# Reviewing a minibinder for the rhodanese domain of tRNA uridine(34) hydroxylase

A phenylalanine in a loop, close to the target's β-strands, marked this site on the rhodanese domain of tRNA uridine(34) hydroxylase from Corynebacterium diphtheriae. All structures and outcomes described here came from computation, not from measurement.

Target sequence: RGDDVVFFDGRNAMEAQIGKFKNAVVPDVRTTHDFIRELESGKYDWMKDKPVVSYCTGGIRCEILSSLMKNRGFKEIYQIDGGIVRYGEKYGNDGL

Starting binder, 66 residues: EPPLSIEEYNDLVQRMARRMVALLRAAPEPPKSTTLHVPPMGMSRRQMLREFRRQERYLRRKYGVQ

The predicted pose of the binder on its target:
Amino acid sequence: RGDDVVFFDGRNAMEAQIGKFKNAVVPDVRTTHDFIRELESGKYDWMKDKPVVSYCTGGIRCEILSSLMKNRGFKEIYQIDGGIVRYGEKYGNDGL
Amino acid sequence: EPPLSIEEYNDLVQRMARRMVALLRAAPEPPKSTTLHVPPMGMSRRQMLREFRRQERYLRRKYGVQ
Repeated sequence: RGDDVVFFDGRNAMEAQIGKFKNAVVPDVRTTHDFIRELESGKYDWMKDKPVVSYCTGGIRCEILSSLMKNRGFKEIYQIDGGIVRYGEKYGNDGL
Repeated sequence: EPPLSIEEYNDLVQRMARRMVALLRAAPEPPKSTTLHVPPMGMSRRQMLREFRRQERYLRRKYGVQ
């Protein structure tokens, strides 16, 4: 059903951000290598057939994270573009 | 109208993201992935809803959703 969306929030482990998505899956890893290891462990296999909406902050490109998940059998990955991260990128680091 | 608080913004983004995903899954040929555009912080609820409605109309047209 369309309401079974899983939010995957890659922001919360590294950057103290204003608020969190409710009920989001938050990976507890800092590197791409560790993320691949978690994917291979089967920790996230339960959500492979569910629609996943991902949101990441700018340290690692979201395209890389989405590509890794798609290569590991995740069927539906939607990327959020914009919001706080996109705003900061557009105006540099001043955040105004 | 005052800008949404951070909590209100995140809540609205989640609700509208769920709505857009449901819309895409109803397409005759659903995409396996696409980018969902969200407005920046600093908008009122009315402004946010206007932007999301515009994107929903675009997605319906692009993917043939009634």

That phenylalanine was the target's F21. The binder's first helix lay across it and continued over the target's F7 and Y78 to a salt bridge with E76. A binder strand paired with the target's backbone at Q79 and D81, and the following loop reached the target's I84 and Y87. Every mutation was made in the binder, on the running best.

## Round 1: Q14L and T34W

The binder's Q14, in the first helix, lay against the target's F7 and F21 and hydrogen-bonded to the backbone of K22. In the binder's strand, T34 touched the target's Y78 and paired with Q79. Modeling suggested that, upon mutation to leucine and tryptophan respectively, the binder lost affinity, so the starting design remained the running best.

L14 kept both phenylalanine contacts but could not make the hydrogen bond. W34 kept the threonine's partners, yet the binder shifted and lost its backbone pairing with the target's I77. Either mutation could have been responsible.

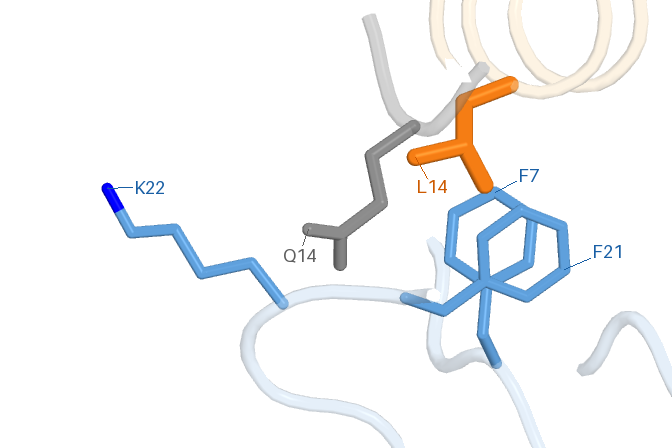
Q14L beside the target's F7, F21 and K22, with the old side chain in gray, the new one in orange and target residues in blue. Dashes in these pictures mark polar contacts in a single prediction; a bond that most other predictions lack is treated as absent in the text.

## Round 2: Q14V and R25Y

Valine replaced the same glutamine, while tyrosine replaced the binder's R25, the first helix's salt-bridge partner for the target's E76. The predicted effect on binding was detrimental, and both mutations were dropped.

The binder could not be placed reliably, leaving no contacts to interpret. Removing a hydrogen-bonding amide and a positive charge together may have cost it two anchors.

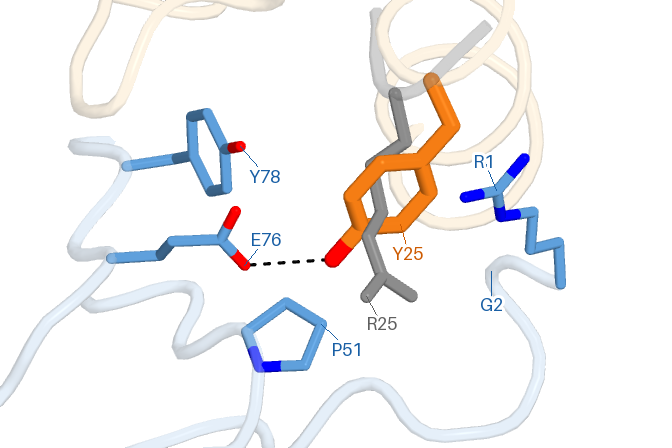
R25Y with the target's P51, E76 and Y78.

## Round 3: T34A and H37R

Both mutations fell in the binder's strand, where T34 rested on the target's Y78 and H37 only grazed the target's D81. The pair appeared slightly beneficial to predicted binding and entered the running best.

A34 preserved the tyrosine contact and backbone pairing, and R37 stayed as peripheral as the histidine. The binder's L36 now reached the target's V53. A smaller residue at 34 may have let the strand settle, although its contribution was not isolated.

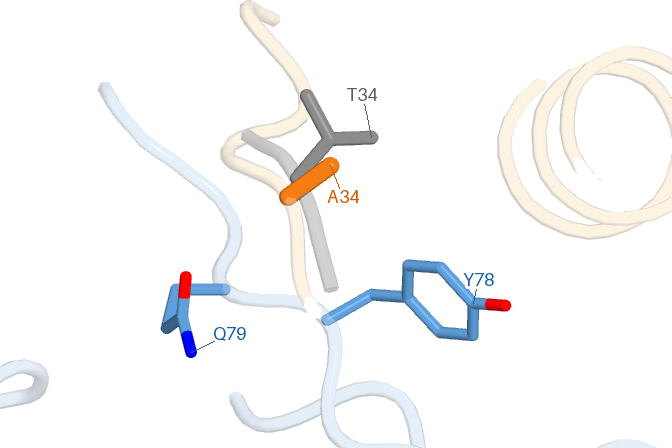
T34A beside the target's Y78 and Q79.

## Round 4: V21I and M41L

V21, in the binder's first helix, touched the target's V5 and Y78, while the binder's loop residue M41 met the target's I84. Modeling suggested that the binder lost a little affinity upon these mutations, and neither was kept.

I21 added a contact with the target's P51, but L41 found no lasting partner. Branched leucine may have lacked methionine's reach, or the larger isoleucine may have nudged the helix.

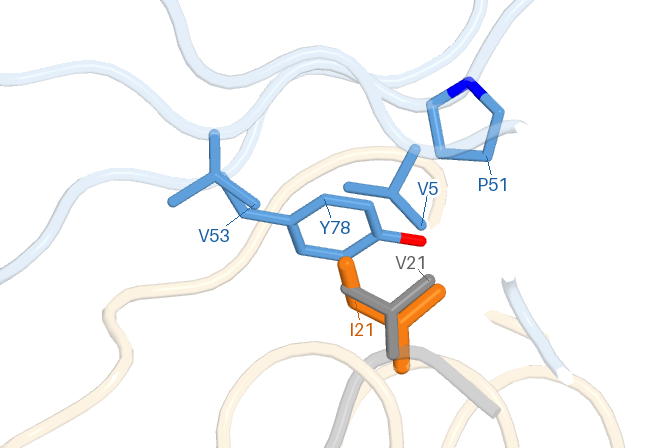
V21I among the target's V5, P51, V53 and Y78.

## Round 5: N10H and A34V

In the running best, N10 of the first helix lay against the target's F21, and the strand's A34 against the target's Y78. The computed effect of enlarging both was detrimental to binding, so the running best stood.

H10 hydrogen-bonded to the target's R11 and touched G19, K20 and F21 in the target's loop. The binder shifted, however, and its V34 lost the tyrosine contact. Valine's branching may have fitted poorly there, though the two effects could not be separated.

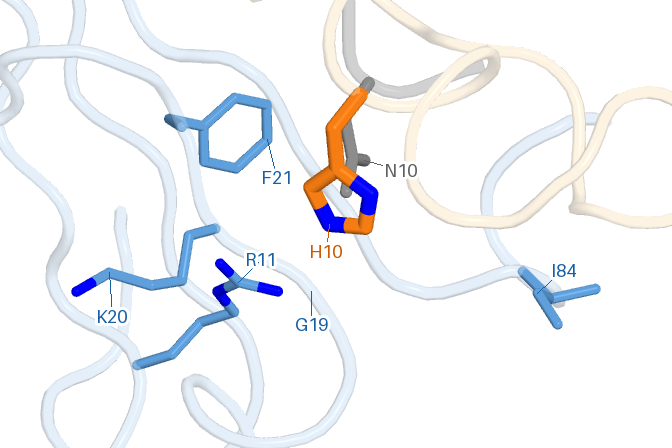
N10H with the target's R11, G19, K20 and F21.

## Round 6: N10A and M16E

Alanine replaced the binder's N10 beside the target's F21, and glutamate replaced M16, a first-helix residue with no consistent target contact. Together they appeared slightly beneficial to modeled binding and were carried forward.

A10 still touched the phenylalanine, E16 remained uninvolved, and the binder's V38 gained a backbone hydrogen bond with the target's G83. The asparagine's amide seemed dispensable, but the source of the small gain was unclear.

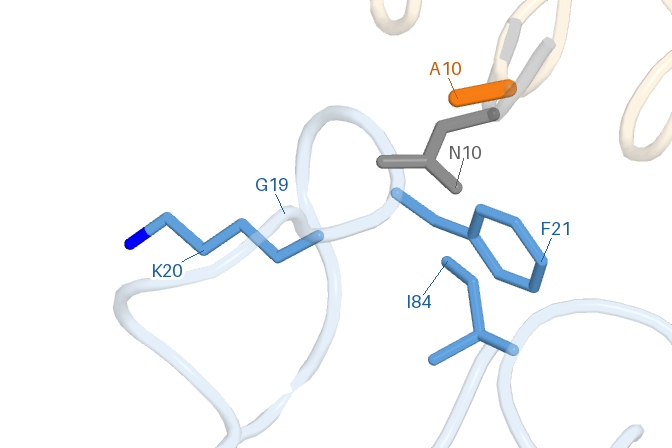
N10A near the target's G19, K20, F21 and I84.

## Round 7: I6A and Y9W

Near the start of the binder's first helix, I6 by now had no stable partner, while Y9 leaned on the target's G83 and I84. The predicted effect of the two mutations on binding was favorable, and this design became the running best.

W9 lay against the target's F21 and Y55, and A6 skimmed the target's I18 and G19. The binder's D11 also formed a salt bridge with the target's K22. The broad indole ring probably suited this aromatic patch, and shortening residue 6 may have made room, but neither mutation was tested alone.

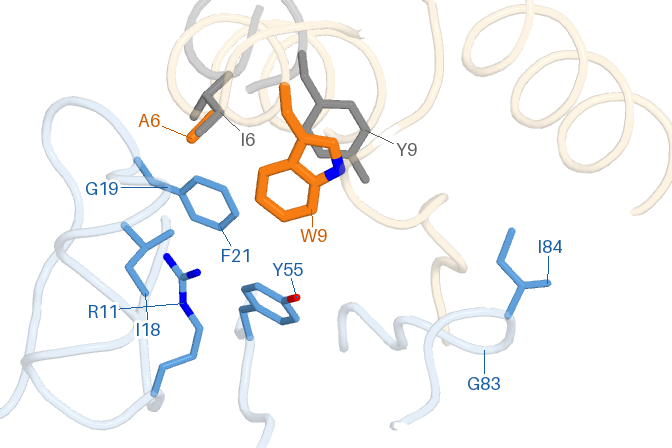
Y9W and I6A with the target's I18, G19, F21, Y55, G83 and I84.

## Round 8: A10D and S33N

The binder's A10 sat against the target's G19 and F21. Its strand residue S33 hydrogen-bonded to the target's K70 and the backbone of I77. Modeling suggested a large loss of affinity upon the two mutations, which were discarded.

D10 formed a salt bridge with the target's R11, while N33 touched the target's K70 without either hydrogen bond. The binder moved, its W9 left both aromatic partners, and its D11 lost the salt bridge. The new charge may have drawn the helix out of position, although the serine's lost bonds could also have mattered.

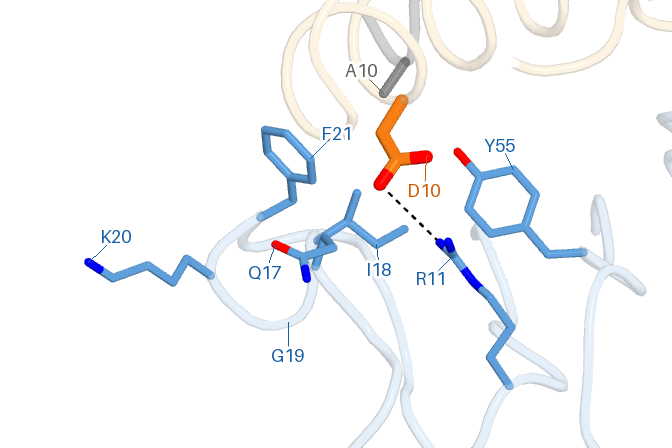
A10D with the target's R11, I18, G19, F21 and Y55.

## Round 9: L36F and V38I

The binder's L36 and V38 touched the target's Y78 and I80 respectively, and both took part in the strand pairing. Enlarging them appeared inconsequential for predicted binding, and the running best was unchanged.

F36 and I38 kept the same partners and hydrogen bonds. Because the pairing ran through the backbone, these positions probably had some latitude in hydrophobic side chain.

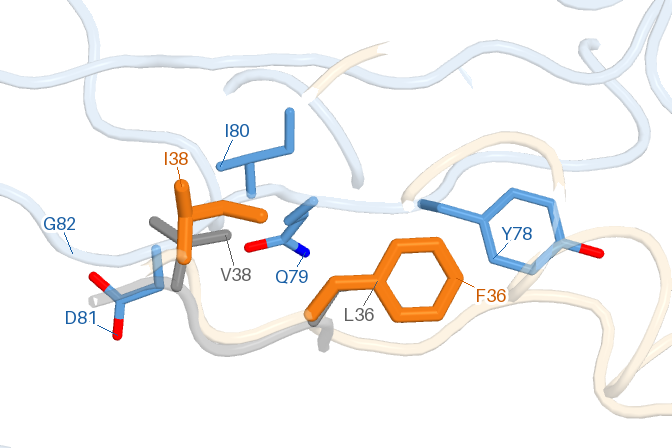
L36F and V38I along the target's Y78, Q79, I80 and D81.

## Round 10: A10H and K62R

Histidine replaced the binder's A10 beside the target's G19 and F21, and arginine replaced K62, a second-helix residue outside the interface. Modeling suggested that the binder retained about the same affinity, and the pair was not adopted.

H10 spread over the target's loop from I18 to F21, hydrogen-bonding to the target's R11 and G19 backbone, while R62 stayed out of contact. The extra interactions brought no evident gain. Histidine's apparent tolerance here also pointed toward A34V as the liability in round 5, though the background differed.

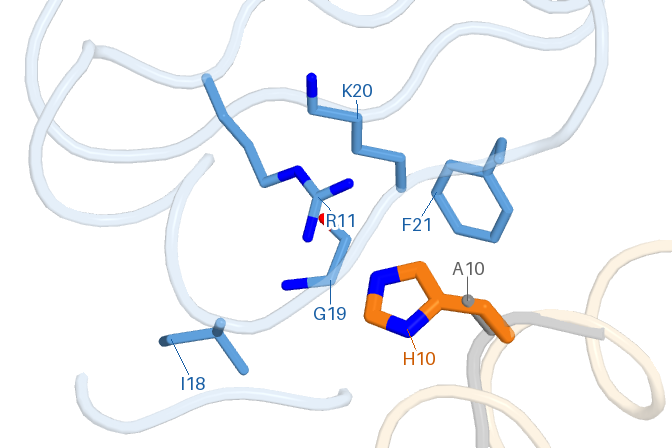
A10H with the target's R11, I18, G19, K20 and F21.

## Round 11: Q14W

This single mutation replaced the binder's Q14, which still touched the target's F7 and F21 and bonded to the K22 backbone. Its computed effect on binding was strongly detrimental, so glutamine stayed.

Of those partners, W14 kept only F7. The binder's W9 also lost the target's Y55, and the salt bridge from the binder's D11 disappeared. The bulky ring apparently disturbed neighboring contacts as well as forfeiting the hydrogen bond.

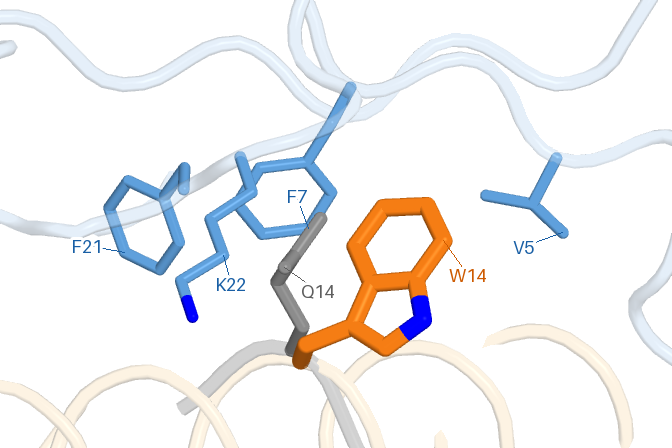
Q14W with the target's V5, F7, F21 and K22.

## Round 12: Q55H

Q55, in the binder's second helix, made no sustained contact with the target. Q55H appeared slightly beneficial to predicted binding and joined the running best.

H55 did not engage the target either, although the binder's W9 picked up the target's G19. The contacts offered no direct explanation for the gain.

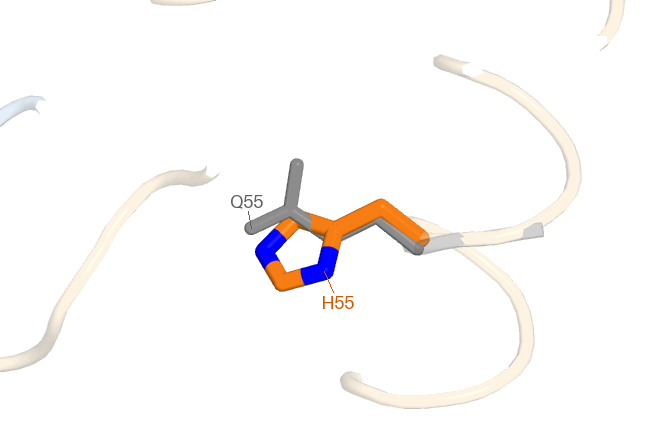
Q55H, with no target residue near enough to be drawn.

## Round 13: Q14M

Methionine, flexible and close to glutamine in size, took the binder's Q14 position against the target's F7, F21 and K22 backbone. Modeling suggested that the binder lost affinity, and the mutation was set aside.

M14 touched all three residues but made no hydrogen bond. Since leucine, valine and tryptophan had also featured in poorer designs, the simplest inference was that this position depended on glutamine's amide as well as its packing.

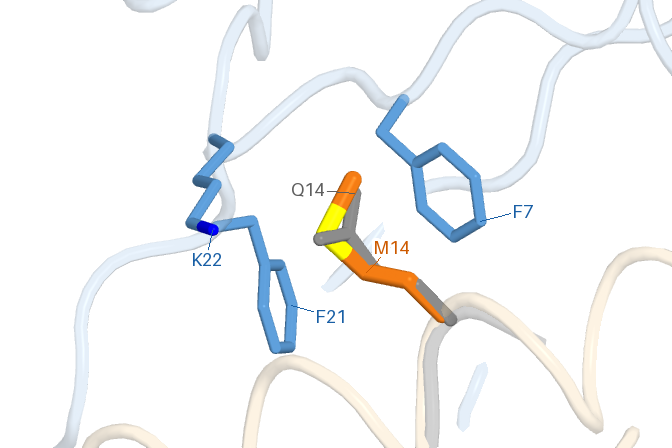
Q14M beside the target's F7, F21 and K22.

## Round 14: A34L and R37P

In the binder's strand, A34 touched the target's Y78 and paired with Q79, while the binder's R37 just brushed the target's D81. The predicted effect of these mutations on binding was strongly detrimental, and neither was retained.

L34 kept its backbone pairing but lost the tyrosine, and P37 met the target's I84 and Y91. The binder's K32 no longer paired with the target's I77. Proline, which restricts the backbone and lacks an amide hydrogen, may have distorted the strand, and leucine may have been too large.

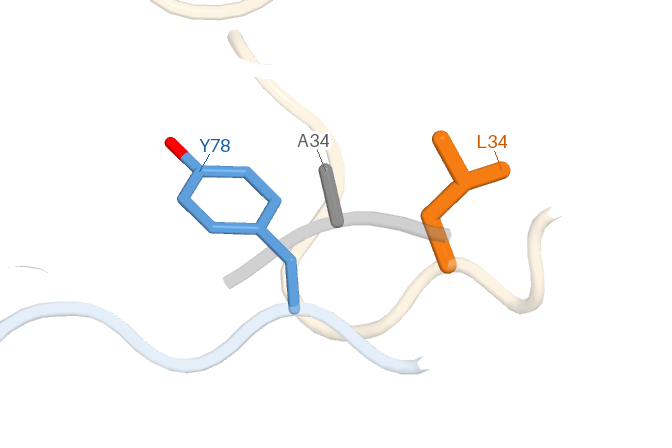
A34L beside the target's Y78.

## Round 15: E51W

The binder's E51 lay in the second helix without a regular target partner. E51W appeared detrimental to modeled binding, leaving the running best in place.

W51 reached the target's L96, but the salt bridge to the target's K22 and the backbone bond to its G83 were lost. The new peripheral contact may have come at the expense of the main interface.

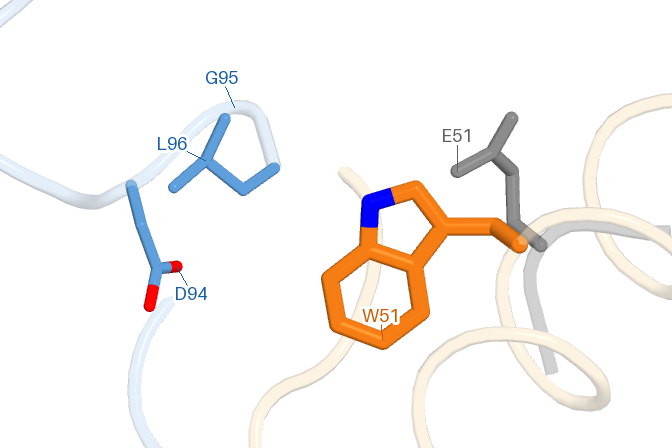
E51W with the target's D94, G95 and L96.

## The overall best design

The design from round 12 finished best, carrying I6A, Y9W, N10A, M16E, T34A, H37R and Q55H. Its predicted binding was far better than the starting design's, with moderate confidence in the modeled interface.

Final sequence: EPPLSAEEWADLVQREARRMVALLRAAPEPPKSATLRVPPMGMSRRQMLREFRRHERYLRRKYGVQ

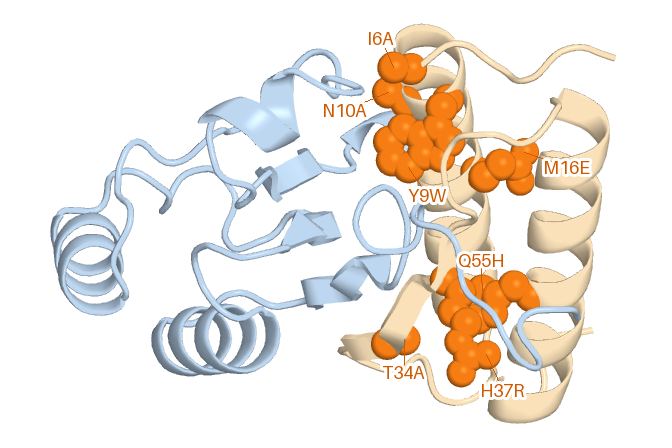
The final complex, with the target in pale blue, the binder in pale orange and side chains that differ from the start as orange spheres.

## What this target wanted

The predictions favored a helix covering the target's aromatic residues. On the binder, that meant tryptophan at 9, introduced with alanine at 6, and alanine at 10, where histidine was also tolerated. Glutamine at 14 had the clearest support, combining contact with the target's F7 and F21 with a hydrogen bond to the K22 backbone. The binder's V13, A17, V21 and L24 supplied hydrophobic surface, flanked by salt bridges from its D11 and R25 to the target's K22 and E76.

They also favored an intact binder strand paired along the target from I77 to G83, with a hydrogen-bonding serine at 33, alanine at 34 and hydrophobic residues at 36 and 38, followed by methionine at 41. Single mutations argued against hydrophobic replacements at 14 and tryptophan at 51. Paired mutations argued, less certainly, against aspartate at 10, tyrosine at 25, larger residues at 34 and proline within the strand.